The target is a YwqI/YxiC family protein from Metabacillus mangrovi.

Target sequence: MPDIKLEHTGVMKQLEDMEKALSRIVIESPDEISLGENKLAYTDAWLASEQLVKELLEQYVQAVKQNIEDTKANITHLKEQDEAIAAK

Starting minibinder: DKAERRELVEELEEFIEEEEDKADRIARSILSEMKKNMERAERNGEDNSALLRAKRRRFKRLAEELLEAMKKKRNVYKNIIEEVRKSQ

The predicted pose of the binder on its target:
């Protein structure tokens, strides 16, 4: 069987597509103005929980973005090793 | 050079597994907080208000988007690991 080389461009595109999908997640603040006349149906505990969800989602998005960036760097390093081997 | 490349692949696989676990824990915390909020509304007998129905739809959509993002991330990293292993 012939050796299979890492398809760097394809892997990088998959990572970029994942970043795009991540950016489509809408993060909304709890908004007392949107509650208006219905504020009595929400307690302070519910507003606090919605704020926590927003903060956790921001953490998730940031963690995944950082992981994607680190993975891109590792894949590029692997590509450099493959190029060094091929140059022999 | 091949030994160095193999070491990089092993480090990448460990990194991906650790980052999958970390991101998954954050996502589960988000889903748990959303569930608590909905359970509080049910205990207070607020299930049928128009406001609560709108908030339920919003949380359902966000949960679906989050689960889809988690699924896409898992598939992308699975494909990356497979491509890296094939290229050894």
């Amino acid at each position: 069987m012939p050796d299979i080389k890492l398809e760097h461009t394809g892997v990088m595109k998959q990572l970029e597509d994942m970043e795009k999908a991540l950016s489509r997640i809408v993060i909304e603040s709890p908004d007392e103005i949107s509650l208006g006349e219905n504020k009595l149906a929400y307690t302070d505990a519910w507003l606090a929980s919605e704020q926590l969800v927003k903060e956790l989602l921001e953490q998730y998005v940031q963690a995944v973005k950082q992981n994607i960036e680190d993975t891109k760097a590792n894949i590029t390093h692997l590509k450099e090793q493959d190029e060094a081997i091929a140059a022999k | 050079d091949k030994a160095e490349r193999r070491e990089l692949v092993e480090e990448l696989e460990e990194f991906i597994e650790e980052e999958e676990d970390k991101a998954d824990r954050i996502a589960r915390s988000i889903l748990s907080e959303m569930k608590k909020n909905m359970e509080r509304a049910e205990r207070n007998g607020e299930d049928n208000s128009a406001l609560l129905r709108a908030k339920r739809r919003r949380f359902k959509r966000l949960a679906e988007e989050l689960l889809e993002a988690m699924k896409k991330k898992r598939n992308v990293y699975k494909n990356i690991i497979e491509e890296v292993r094939k290229s050894q």

All structures and outcomes below are computed predictions, not measurements, and real binding may differ.

The first step applies K55->Q/I80->R/K86->S to the binder's second helix, where K55 forms a salt bridge with target E50, I80 rests against target V11 and L15, and K86 grazes target I4. The combination is predicted to be severely damaging, and the starting design remains the current lead. The variant cannot be placed reliably on the target; a charge among hydrophobic side chains and the loss of the salt bridge are both plausible causes.

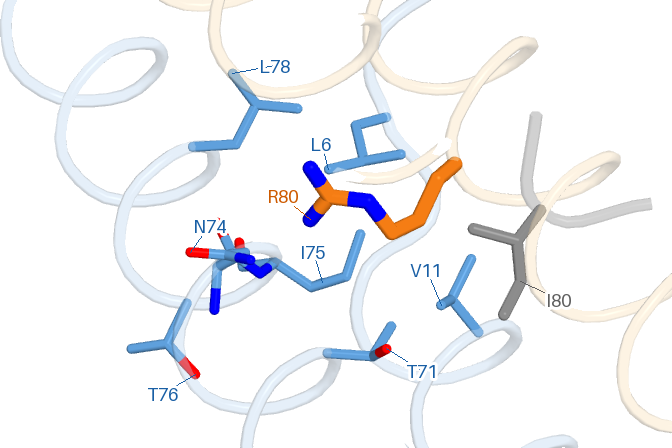
I80->R laid onto the earlier pose near target V11, I75 and L78, with the old side chain gray, the new one orange and target residues blue. Here and below, any dashes link polar atoms that lie close in one sampled model; the description keeps to bonds found in a majority of the models.

In F15->N/N37->L/F59->Y, the first-helix residues F15 and N37 start against target N67, D70 and T71 and target W46, respectively, while F59 in the second helix meets target E50. Predicted binding is essentially unchanged, and the edits are not kept. Binder Y59 gains hydrogen bonds to target S49 and E50, perhaps offsetting the near loss of contact at N15, while binder L37 shifts to target S49.

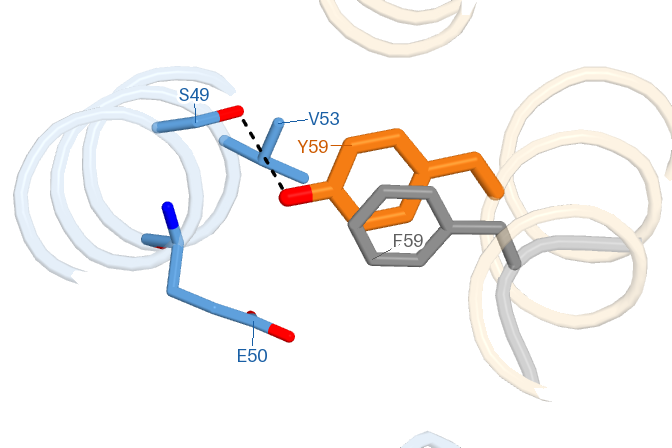
F59->Y beside target S49, E50 and V53.

N37->L/K72->L again replaces the asparagine beside target W46, along with a second-helix lysine touching target A21. The pair is predicted to be harmless but brings no gain. L37 contacts target W46 and S49, and L72 only brushes the target, so the leucines probably bury little extra surface.

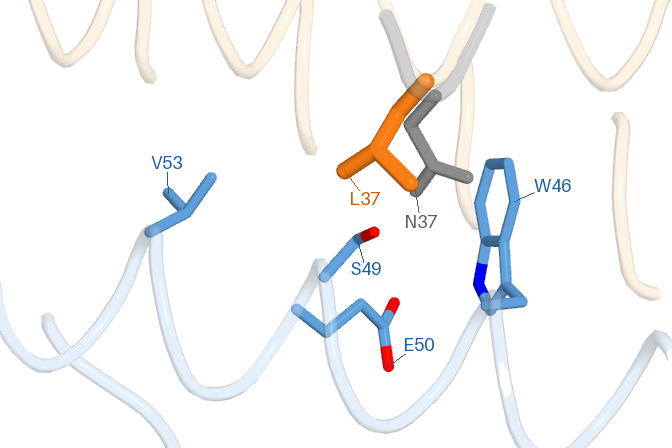
N37->L beside target W46 and S49.

Next comes I30->F/Y77->E/S87->E. In the first helix, I30 touches target L56 and L57; in the second, Y77 lies against target L15 and M18 and hydrogen-bonds to target T71, and S87 meets target K5 and L6. This step is predicted to diminish binding. F30 adds target V53, but neither glutamate holds a contact, and a carboxylate likely suits the hydrophobic surroundings of position 77 poorly.

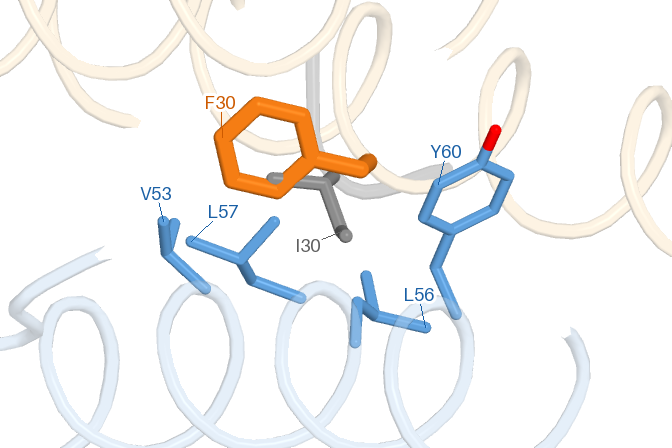
I30->F among target V53, L56, L57 and Y60.

K73->H/Y77->M changes the same tyrosine and the lysine a turn away, which touches target M18 and V64. The pair is predicted to be advantageous and becomes the current lead. H73 keeps the lysine's partners, and M77 retains target L15. The tyrosine's hydrogen bond thus appears dispensable when the replacement is nonpolar, although removing the lysine's charge may also contribute.

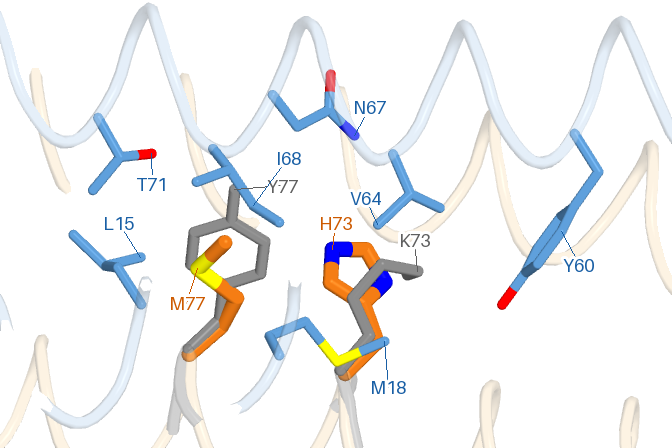
Y77->M and K73->H with target L15, M18, V64 and T71.

K55->N/H73->T/Q88->N alters the lysine paired with target E50, the new histidine on target M18 and V64, and the binder's unengaged last residue. Predicted binding is sharply diminished. N55 touches target W46 but offers target E50 only a hydrogen bond, and T73 loses target V64. Either loss might outweigh the new backbone hydrogen bond between N88 and target I4.

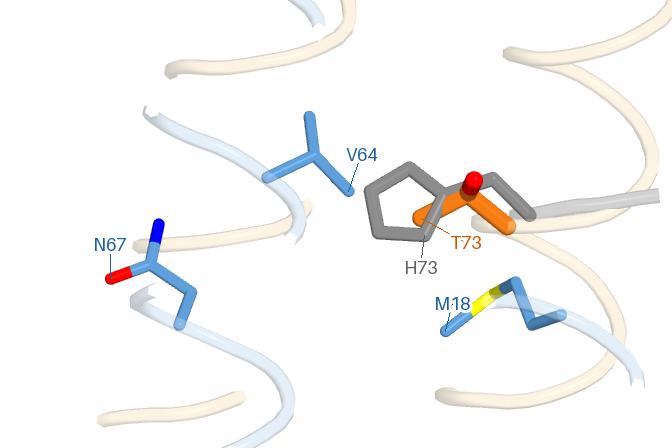
H73->T near target M18, V64 and N67.

Before F15->Q/S49->D/L51->E, binder F15 leans on target D70, the binder's loop residue S49 has no stable partner, and L51, early in the second helix, touches target N38 and Y42. The step is predicted to boost binding, and all three edits are carried forward. Q15 hydrogen-bonds to target N67, T71 and N74, while D49 stays free and E51 meets target L35. Matching an amide to this polar patch is a likely benefit, though it is not tested alone.

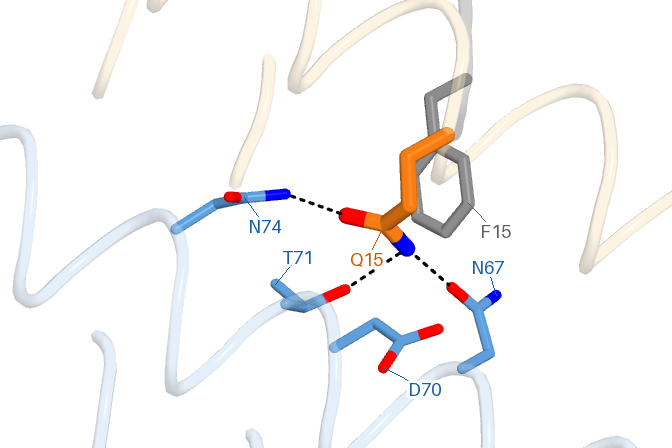
F15->Q facing target N67, D70, T71 and N74.

N37->S/I80->V shortens two side chains, the first touching target W46 and S49, the second target V11, L15 and T71. The change is predicted to be tolerated, leaving the current lead in place. S37 keeps little contact, but V80 holds target V11 and L15 and reaches target I75, suggesting that a smaller hydrophobic residue suffices there.

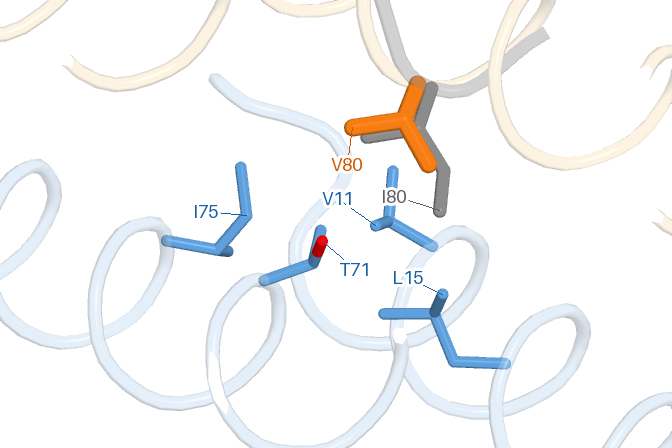
I80->V among target V11, L15, T71 and I75.

The following step is R5->M/I26->M/V76->I. Near the binder's N terminus, R5 forms a salt bridge with target D82; I26, midway along the first helix, meets target L56, Q59 and Y60; and V76, in the second, touches target Q14 and M18. The set is predicted to be very harmful. M5 stays in contact but cannot pair charges, M26 trades target L56 for A63, and I76 keeps the same partners. The missing salt bridge is a reasonable suspect.

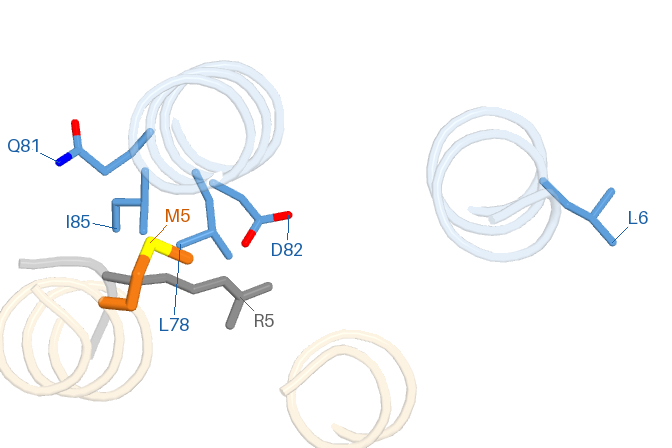
R5->M near target L78, Q81, D82 and I85.

A69->M/N79->S/E83->Q lies along the second helix, where A69 touches target I25, N79 hydrogen-bonds to target Q14, and E83 skims target L6 and V11. Predicted to be helpful, these edits enter the current lead. M69 spreads across target M18, A21, L22, I25 and Y60, and both S79 and Q83 hydrogen-bond to target Q14. Methionine seems to fill hydrophobic space that alanine leaves open, though the polar edits may share the credit.

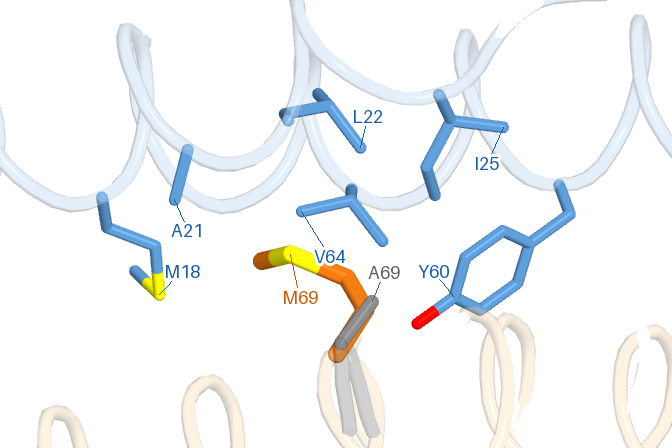
A69->M with target M18, A21, L22, I25 and Y60.

Q15->R/E33->L/R61->K replaces the glutamine bonded to target N67, T71 and N74, a first-helix glutamate bonded to target S49, and a second-helix arginine without a steady partner. The predicted effect is neutral, and the variant is set aside. R15 forms a salt bridge with target D70 and L33 lies against target L52 and V53, possibly compensating for the lost hydrogen bonds; K61 remains free.

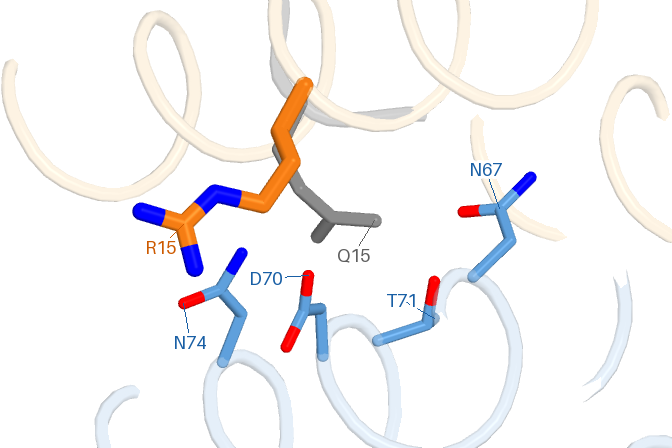
Q15->R facing target N67, D70, T71 and N74.

L8->M/L52->A edits a leucine in each helix, one against target H77, L78 and Q81, the other against target Y42 and W46. The pair is predicted to be harmless and is not retained. M8 preserves its neighbours while A52 loses contact, which suggests that this second leucine contributes little.

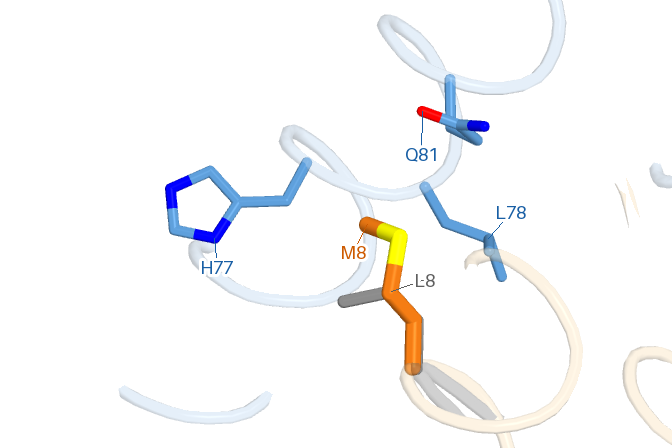
L8->M beside target H77, L78 and Q81.

With I26->A/A41->S/V76->G, the residues replaced touch target L56, Q59 and Y60, target W46, and target Q14 and M18, respectively. The step is predicted to be damaging. S41 stays on target W46, but A26 falls out of contact and G76 scarcely reaches target M18. Lost hydrophobic packing is the likely cause, and glycine may also loosen the helix.

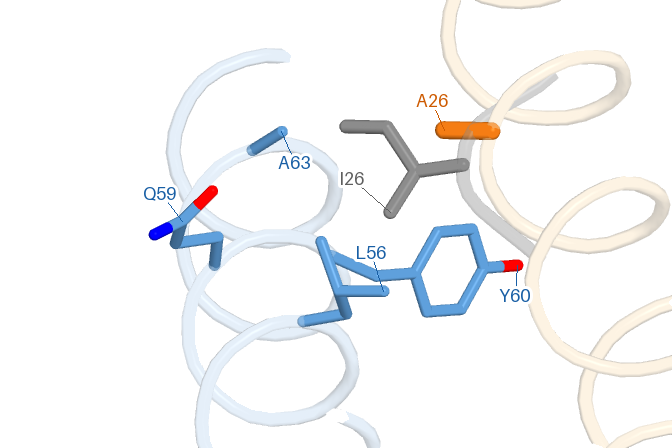
I26->A near target L56, Q59, Y60 and A63.

E4->L/R5->H/A27->W concerns the first helix, where E4 grazes target Q81, R5 pairs with target D82, and A27 sits against target Y60. Together the edits are predicted to diminish binding greatly. The binder shifts on the target: L4 meets target Q81, H5 has a hydrogen bond to target D82 in place of the salt bridge, and W27 finds no stable contact. Lost charge pairing or excess bulk at position 27 could be responsible.

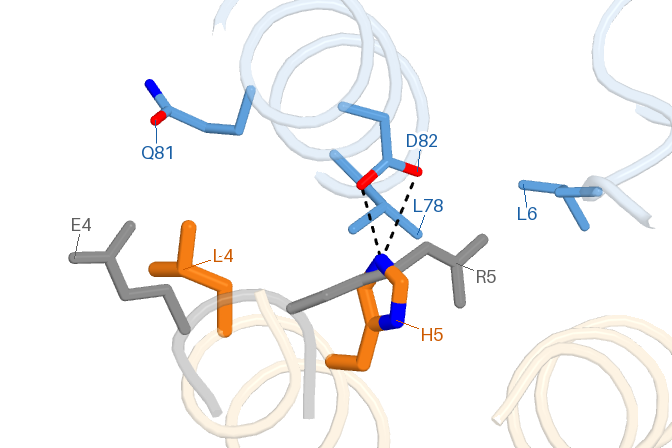
R5->H and E4->L with target L78, Q81 and D82.

R5->K/E19->V/E51->D edits that arginine again, with E19, which lies against target N67 and the like-charged D70, and E51, which skims target I33 to L35. The result is predicted to be harmful. K5 keeps the salt bridge but not the arginine's packing against target L78 and Q81, V19 retains only target N67, and D51 disengages. Binder Q15 also loses hydrogen bonds, so several small losses may add up.

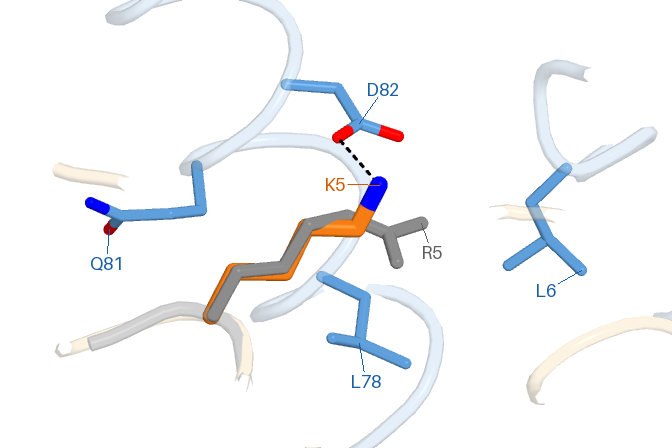
R5->K near target L78, Q81 and D82.

In R58->S/F59->M, the second-helix arginine starts with salt bridges to target E28 and E50, and the phenylalanine contacts target W46, S49, E50 and V53. The exchange is predicted to be tolerated, without displacing the current lead. S58 loses its partners and M59 keeps only target W46; the contacts do not explain why this costs so little.

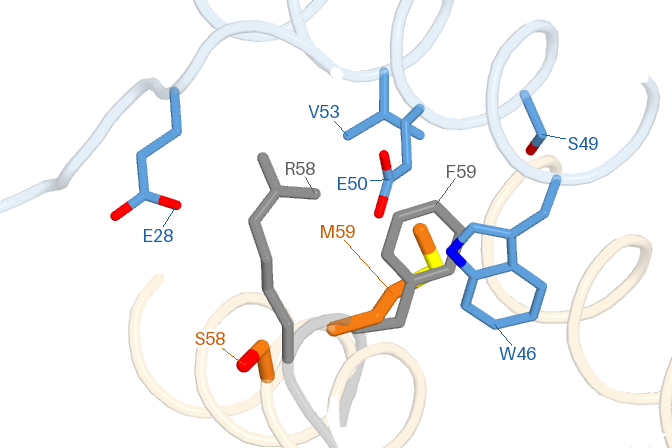
F59->M and R58->S with target E28, W46, E50 and V53.

V9->T/S29->D/K72->R involves a valine on target L78, a serine just reaching target L56, and a lysine across target M18 and A21. No real change in binding is predicted, and the current lead stands. T9 and D29 touch the target only lightly and R72 keeps the lysine's partners, as might be expected of peripheral positions.

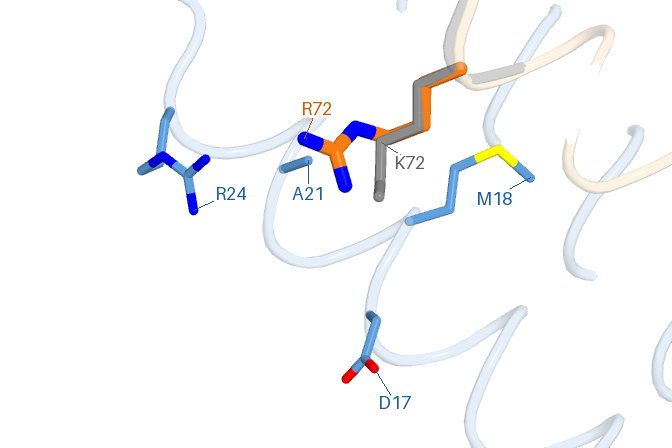
K72->R beside target D17, M18, A21 and R24.

L12->M/E19->D changes first-helix residues that contact target T71 and N74 and target N67 and D70, respectively. These edits are predicted to be harmless but are not adopted. M12 meets target N74 and I75, and D19 remains near target N67 and D70, so the local chemistry probably changes little.

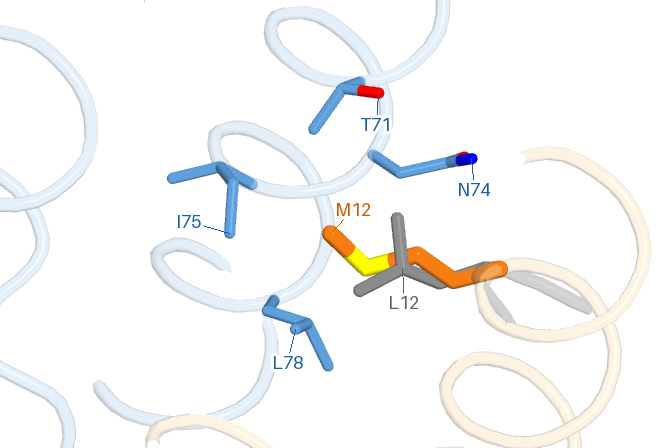
L12->M among target T71, N74, I75 and L78.

I16->G/E19->R/A23->E spans successive turns of the first helix, where I16 touches target T71, E19 sits by target N67 and D70, and A23 meets target Y60. The step is predicted to be strongly damaging. Although R19 gains a salt bridge with target D70, G16 loses contact and E23 brings a charge against target Y60 and V64. Both R19 and E23 hydrogen-bond to target N67, while binder Q15 no longer does. A weakened helix or a partly buried carboxylate may outweigh the new bonds.

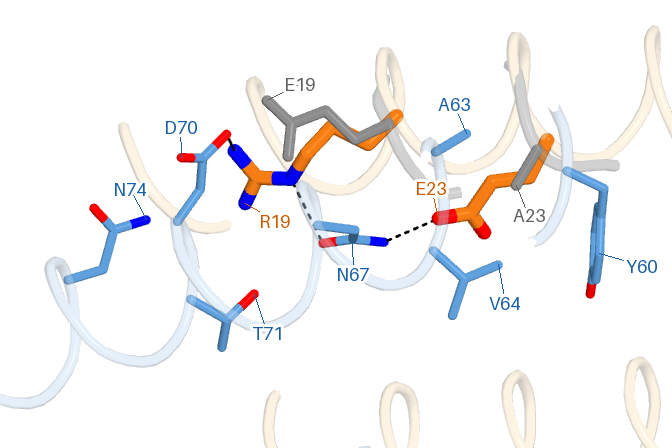
E19->R and A23->E with target Y60, V64, N67 and D70.

The best design overall carries F15->Q/S49->D/L51->E/A69->M/K73->H/Y77->M/N79->S/E83->Q and is predicted to bind far better than the starting design.

Final sequence: DKAERRELVEELEEQIEEEEDKADRIARSILSEMKKNMERAERNGEDNDAELRAKRRRFKRLAEELLEMMKKHRNVMKSIIEQVRKSQ

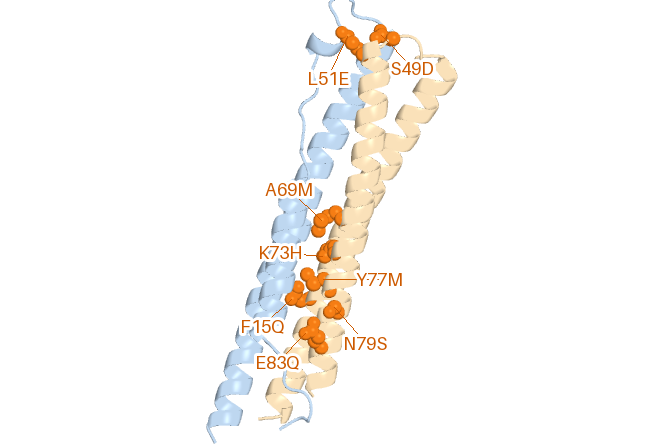
The final complex, with the target pale blue, the binder pale orange and side chains that differ from the start as orange spheres.

Against this target, the predictions favor a binder with nonpolar side chains along the hydrophobic surface: M69 by target M18, L22 and Y60, M77 by target L15, isoleucine or valine at 80 by target V11, and I26 and I30 by target L56. They also favor keeping binder H73 and V76 against target M18. The polar patch of target N67, D70, T71 and N74 suits a long polar residue at binder position 15, either glutamine or arginine, and target Q14 takes hydrogen bonds from binder S79 and Q83. Binder R5 and K55, paired with target D82 and E50, appear worth preserving, since every variant altering either is predicted to lose binding, though always alongside other edits. Binder positions 37, 52, 58, 59 and 72 are more permissive. With the same caution about grouped edits, the predictions disfavor charges at binder positions 23, 77 and 80, great bulk at 27, and cutting I16, I26 or V76 back to a minimal side chain.